User: What surface would a nanobody cover on the Macro domain-containing protein from Postia placenta?

Target: MYIFLSQYTIAKDANAGVQLAAMERNPSVASLLQGATQPAVAGIRASRPSVRVHIVGYRAWSYLMYTHPERGGLTVEEAAIALTSVIRRAHVDLVGMICMPGGLQLGPMGITFEQLFLVEVHQVSRASIRLTLAYETST

Starting nanobody: QLQLVESGGGLVQAGGSMRLSCAASGFSSNDPMGWHRQAPGKQRELVAKISGGSTTYDDSVKGRFTISRDNTKNTVYLQMNSLKVEDTAVYYCAALTYVGGRLTAYWGQGTQVTVSS

Co-folded model of the target and the binder:
């Protein structure tokens, strides 16, 4: 089974998601994911698909992620680890940018990386995927 | 409370056998669970995983190690046979479960396994 992306960016409440900080701290926990050894996003054939993140109030953000096509692409485990790194980069980059009024502010005074969950990975084309992120609230 | 507690580690001679236990208080029988190990100077790695009725093994341990779950005791076991010096490591029990709608990782404290030649 694959982790699938909805078309939404960060949601205020998540029903399910992979805790990114836990993956970053101990990447081997990704081996416990359902289908960990199976191909991730099996329809993507590009060697460097665009990974897209759009958080309310920020410019659209993207990154070209290498999928190792020589090995048949990333497994679910490998994708979870790689996407964790990509999302860390997105958070670092976006924290340095202006959040427009009404946006979801990132950073030490807003949503931290430790609050983030990867809910779904959605293939939007042969060469691009979109991530659905969620954050933990104190409700 | 959700808690993982490993036991059963120790010293064993090469070719020997050992069984590790992980008491998994508060976890569901459907929660993915696994044994990981970390040798000195190396990254922590998956050894064996059980999820529902499915099991998965690292290639280095296939045919020698068996993971099993006893749902009546809430315990996951790792039976290790034909042990090699290369199996020397700290062994960790790990689980993924939903807490408040989030898939959250849990680790035990680890148990040392030392295989002597």
């Amino acid at each position: 089974m694959y982790i699938f992306l909805s078309q939404y960016t960060i949601a205020k409440d998540a029903n399910a998601g992979v805790q990114l900080a836990a993956m970053e701290r101990n990447p081997s926990v990704a081996s416990l994911l359902q289908g960990a050894t199976q191909p991730a996003v099996a329809g993507i054939r590009a060697s460097r698909p665009s990974v897209r993140v759009h958080i309310v109030g920020y410019r659209a953000w993207s990154y070209l992620m290498y999928t190792h096509p020589e090995r048949g692409g990333l497994t679910v485990e490998e994708a979870a680890i790689a996407l964790t790194s990509v999302i860390r980069r997105a958070h670092v980059d976006l924290v340095g940018m202006i959040c427009m009024p009404g946006g979801l502010q990132l950073g030490p005074m807003g949503i931290t990386f430790e609050q983030l969950f990867l809910v779904e990975v959605h293939q939007v084309s042969r060469a691009s995927i979109r991530l659905t992120l969620a954050y933990e609230t104190s409700t | 409370q959700l808690q993982l507690v490993e036991s059963g580690g120790g010293l064993v001679q090469a070719g020997g056998s050992m069984r590790l236990s992980c008491a998994a208080s508060g976890f569901s029988s459907n929660d993915p669970m696994g044994w990981h190990r970390q040798a000195p100077g190396k990254q922590r790695e998956l050894v064996a995983k059980i999820s529902g009725g499915s099991t998965t093994y690292d290639d280095s341990v296939k045919g020698r190690f068996t993971i099993s779950r006893d749902n009546t005791k809430n315990t996951v076991y790792l039976q290790m046979n034909s042990l090699k010096v290369e199996d020397t490591a700290v062994y960790y029990c790990a689980a993924l479960t939903y807490v408040g709608g989030r898939l959250t990782a849990y680790w035990g404290q680890g148990t040392q396994v030392t295989v002597s030649s």

Expert: The modelled site spans a target loop from A14 to Q19, a helical patch around V29 and L32, and nearby loop and strand residues. Nothing here comes from an assay: structures and effects on binding are all computed. Numbering is sequential along each chain and follows no antibody scheme.

User: Does the L103→Y variant enhance binding to the target?

Expert: No, it is predicted to reduce binding. This CDR3 position trades leucine for a larger aromatic side chain. Neither the start nor the variant can be placed reliably on the target, so contacts cannot explain the drop. The start remains the best design so far.

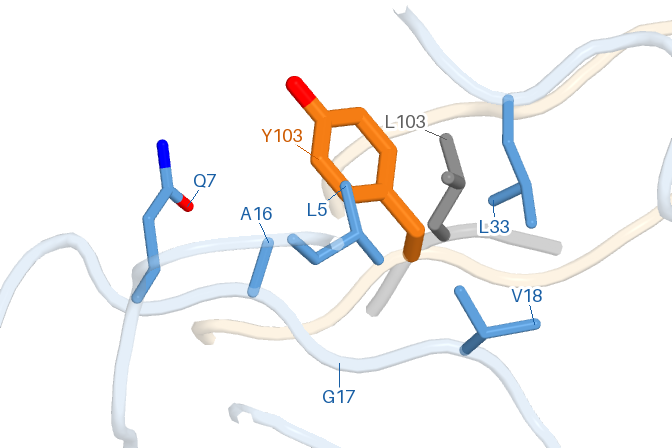
L103→Y is shown with the old side chain gray, the new one orange, and target residues L5, Q7, A16, G17, V18 and L33 blue. These views use one predicted model apiece and draw its polar contacts as dashes; the description keeps to bonds found in a majority of the models.

User: Would A95→V tighten or loosen the grip on the target?

Expert: Loosen it, according to the prediction. Valine adds branched bulk at the base of CDR3, but with the docking uncertain both before and after, the cause is unclear. A95 stays.

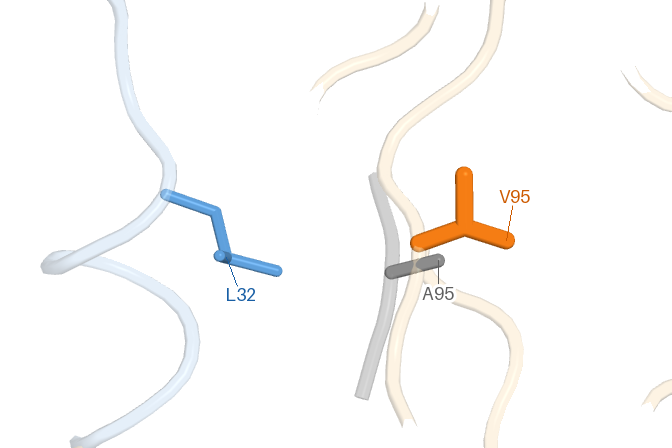
A95→V is shown with target L32.

User: What is the expected effect of R102→A on binding?

Expert: It is expected to enhance binding. The nanobody, which had no dependable placement, now settles with A102 of CDR3 against target strand residues Y2 and F117. A small nonpolar side chain probably fits beside these aromatic rings more easily than a long, charged arginine. This becomes the best design so far.

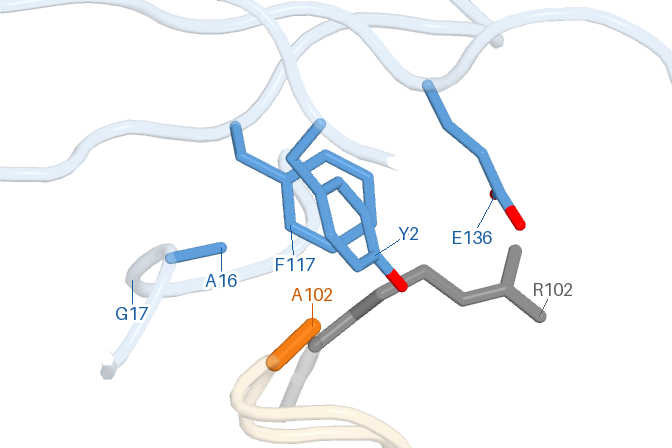
R102→A is shown with target Y2, A16, G17, F117 and E136.

User: Does adding S51→E enhance binding?

Expert: No, predicted binding is about the same. In CDR2, serine makes no lasting contact with the target, and glutamate only grazes target Q34. The position seems too peripheral for the new charge to matter, and the mutation is not kept.

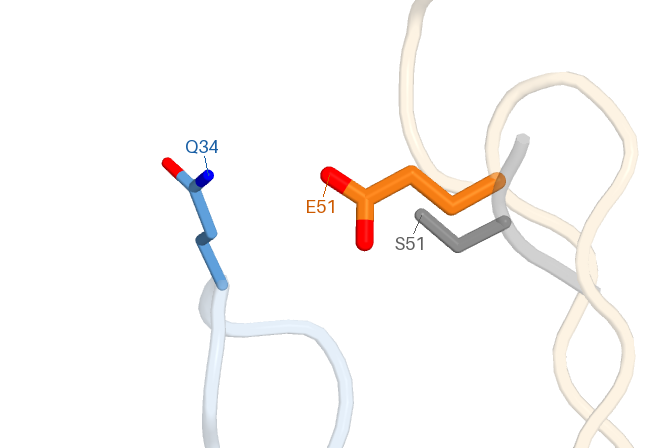
S51→E is shown with target Q34.

User: Would K49→M tighten or loosen the grip?

Expert: Loosen it greatly, in the model. K49 of CDR2 hydrogen-bonds to the backbone of target S31 and L33 and rests against L32. With methionine, no reliable docking emerges. It has a similar reach but no amino group, which suggests that those hydrogen bonds matter. Lysine stays.

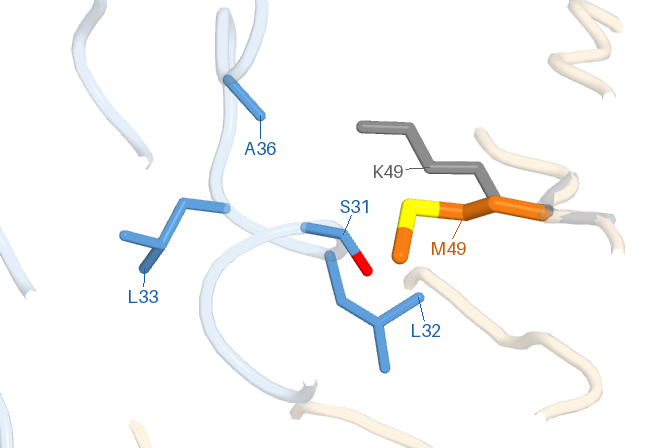
K49→M is laid onto the earlier design's pose, with target S31, L32, L33 and A36.

User: What effect should G101→L have?

Expert: It is expected to have essentially none. The backbone hydrogen bond from this CDR3 position shifts from target A16 to G17, while binder Y98 loses its packing against target N15. Backbone bonds need no particular side chain, which may explain the tolerance. The best design so far keeps glycine.

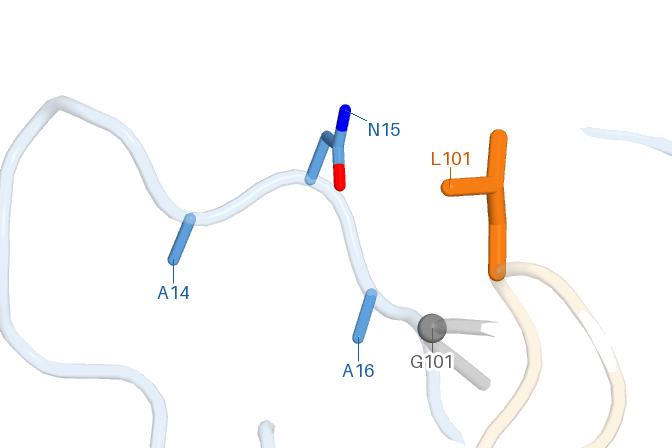
G101→L is shown with target A14, N15 and A16.

User: Does the K49→I variant enhance binding?

Expert: No, it is predicted to reduce binding sharply, and it is dropped. Isoleucine could in principle pack against target L32, but its side chain cannot replace lysine's bonds to the backbone of target S31 and L33. The variant has no convincing position on the target.

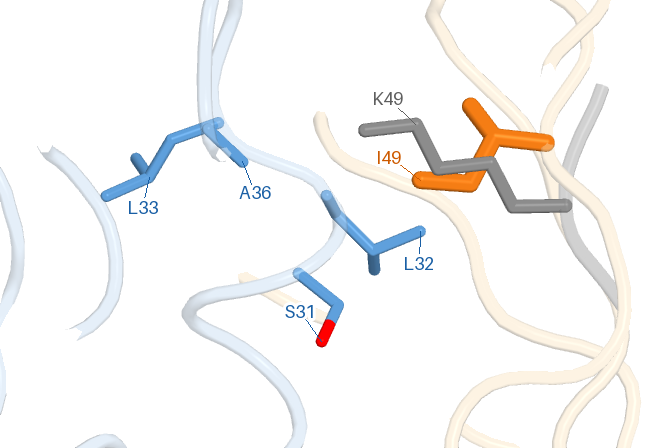
K49→I is shown with target S31, L32, L33 and A36.

User: Would Y98→W tighten or loosen the grip?

Expert: The modelled grip is far looser. Y98 of CDR3 lies against target loop residue N15, and with tryptophan the whole placement becomes uncertain. The larger double ring may not fit beside this loop, though the contacts do not settle that. Tyrosine is retained.

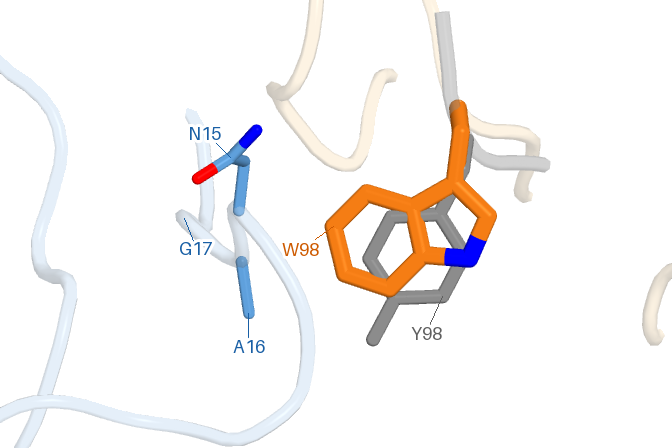
Y98→W is shown with target N15, A16 and G17.

User: What is the expected effect of G34→D?

Expert: It is expected to diminish binding greatly. G34 of CDR1 just brushes target L32, and the aspartate variant has no trustworthy docking. Adding both bulk and charge beside a hydrophobic leucine is plausibly costly. This round leaves the best design so far unchanged.

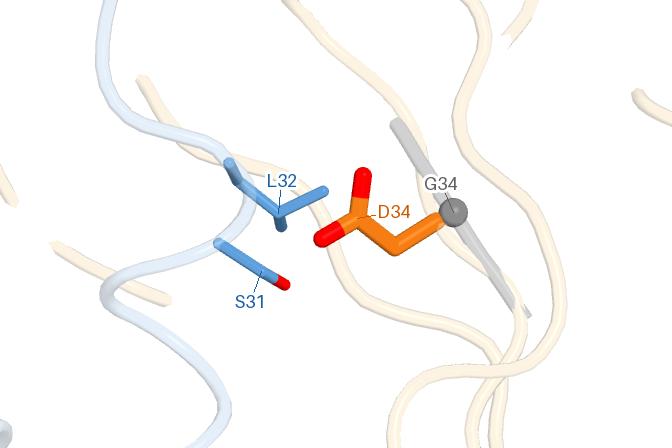
G34→D is laid onto the earlier design's pose, with target S31 and L32.

User: Does L96→G enhance binding?

Expert: No, computed binding falls steeply. L96 of CDR3 nestles against target V29, L32 and L33, a hydrophobic cluster on and just beyond the helix. Glycine removes the side chain that covers it and makes the backbone more flexible, and either could explain why the variant lacks a clear placement. Leucine stays.

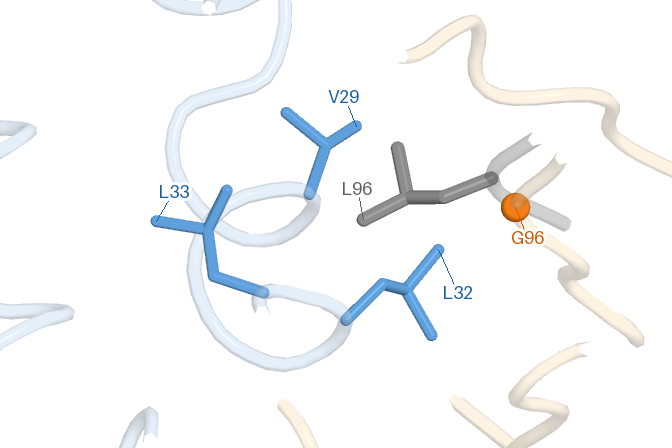
L96→G is shown with target V29, L32 and L33.

User: Would L96→Q tighten or loosen the grip?

Expert: Loosen it by a wide margin, the model predicts, again without a reliable docking. Glutamine is roughly leucine's size but would bring a polar amide to target V29, L32 and L33. Together with the previous round, this suggests that the cluster needs nonpolar bulk. The mutation is set aside.

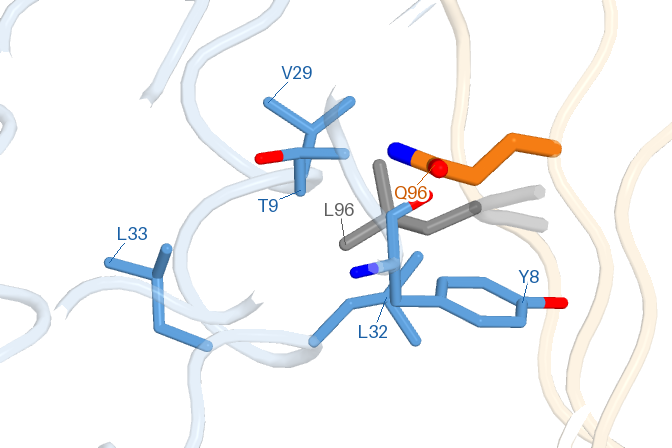
L96→Q is shown with target Y8, T9, V29, L32 and L33.

User: What is K49→V expected to do to binding?

Expert: It is expected to diminish binding severely, so it is not kept. Valine is short and nonpolar, with no way to reproduce lysine's bonds to the backbone of target S31 and L33. The model cannot place this variant with any certainty.

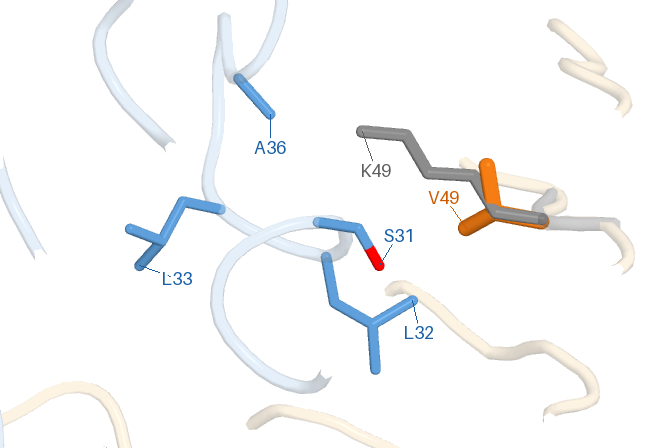
K49→V is laid onto the earlier design's pose, with target S31, L32, L33 and A36.

User: Does the K49→F variant enhance binding?

Expert: No, predicted binding is much weaker, and the docking is unresolved. Methionine, isoleucine, valine and phenylalanine differ in size and shape, yet all fare badly. The likely common cause is the loss of lysine's amino group, which can donate hydrogen bonds to backbone carbonyls near the end of the target helix. K49 stays.

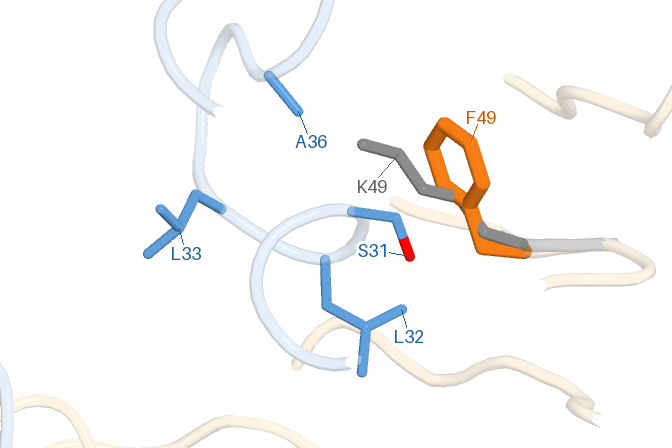
K49→F is laid onto the earlier design's pose, with target S31, L32, L33 and A36.

User: Would G34→S tighten or loosen the grip?

Expert: Loosen it greatly, by prediction. Glycine's light contact with target L32 gives way to an uncertain placement. Serine is small and neutral, so charge alone cannot explain both mutations here. There may be no room for a side chain, or the nanobody may need glycine's backbone freedom. G34 is retained.

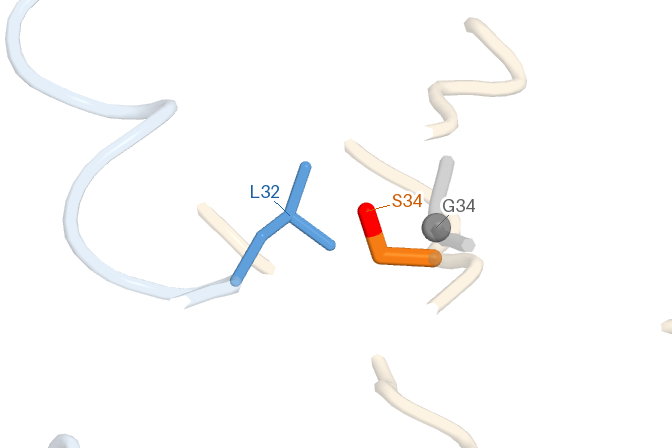
G34→S is shown with target L32.

User: What is the expected effect of T104→L?

Expert: It is expected to enhance binding greatly. Threonine at this CDR3 position only skims target Q19, whereas leucine packs against both Q19 and F117. Its longer, nonpolar side chain probably helps by reaching the aromatic ring.

Elsewhere, the binder's framework residue H36 gains a hydrogen bond to target S28, while losing its bonds to the S28 backbone and to S31, along with its packing against L32. T104→L joins R102→A in the best design so far.

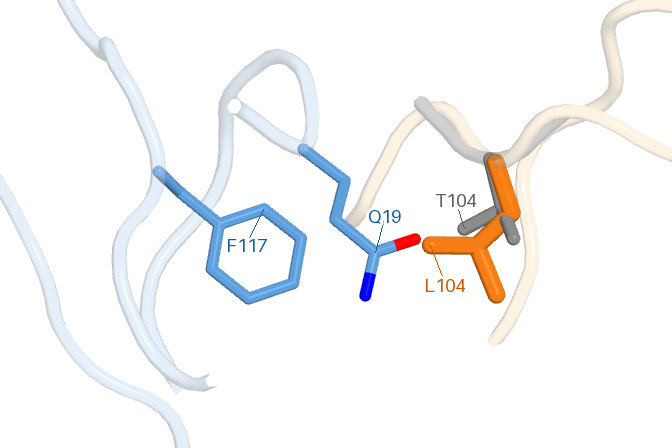
T104→L is shown with target Q19 and F117.

User: Does adding M33→I enhance binding?

Expert: Yes, it is predicted to enhance binding, and it is carried forward. Methionine and isoleucine at this CDR1 position both make only glancing contact with target L32, so the contacts do not explain the gain. The less flexible isoleucine might steady the nanobody locally, but that is conjecture.

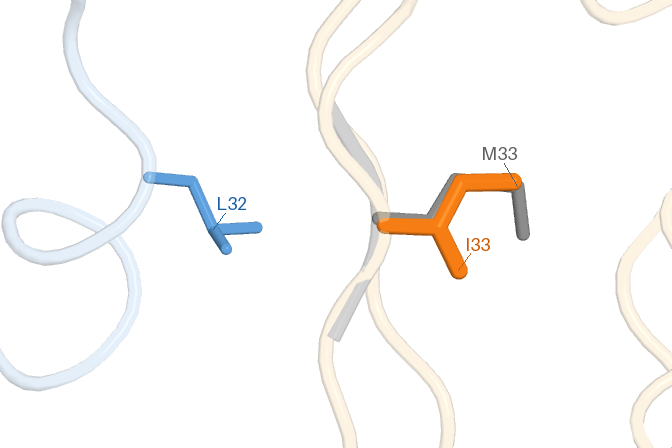
M33→I is shown with target L32.

User: Which design ranks best overall?

Expert: The one carrying M33→I + R102→A + T104→L. Its predicted binding ranks far above the start's, with moderate confidence in the modelled interface.

Its sequence: QLQLVESGGGLVQAGGSMRLSCAASGFSSNDPIGWHRQAPGKQRELVAKISGGSTTYDDSVKGRFTISRDNTKNTVYLQMNSLKVEDTAVYYCAALTYVGGALLAYWGQGTQVTVSS

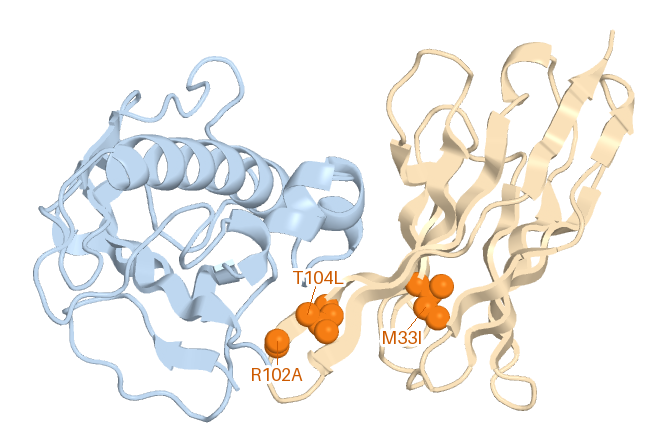
The whole final complex is shown with the target pale blue, the binder pale orange, and the side chains changed by M33→I + R102→A + T104→L as orange spheres.

User: What does this target want from a binder?

Expert: The predictions favor a CDR3 that runs along the target loop, with binder G101 bonding backbone to backbone with target A16, and binder L103 doing so with target G17 and Q19. L103 also rests on target V18, and binder Y98 on target N15. Beside target F117, they favor nonpolar side chains: a small alanine at binder position 102 and a longer leucine at 104.

Around the helix, they favor leucine at binder position 96 to cover target V29, L32 and L33, and lysine at 49 to bond to the backbone of target S31. Binder P32, H36, L46, A105 and W107 complete this patch, with isoleucine preferred to methionine at 33 and glycine favored at 34.

They argue against hydrophobic replacements for binder K49, glycine or a polar side chain at 96, even a small polar addition at 34, tryptophan at 98 and arginine at 102. Valine at 95 and tyrosine at 103 also rank lower, though only in a starting design whose placement is uncertain. Glutamate at 51 and leucine at 101 appear tolerated but bring no predicted gain.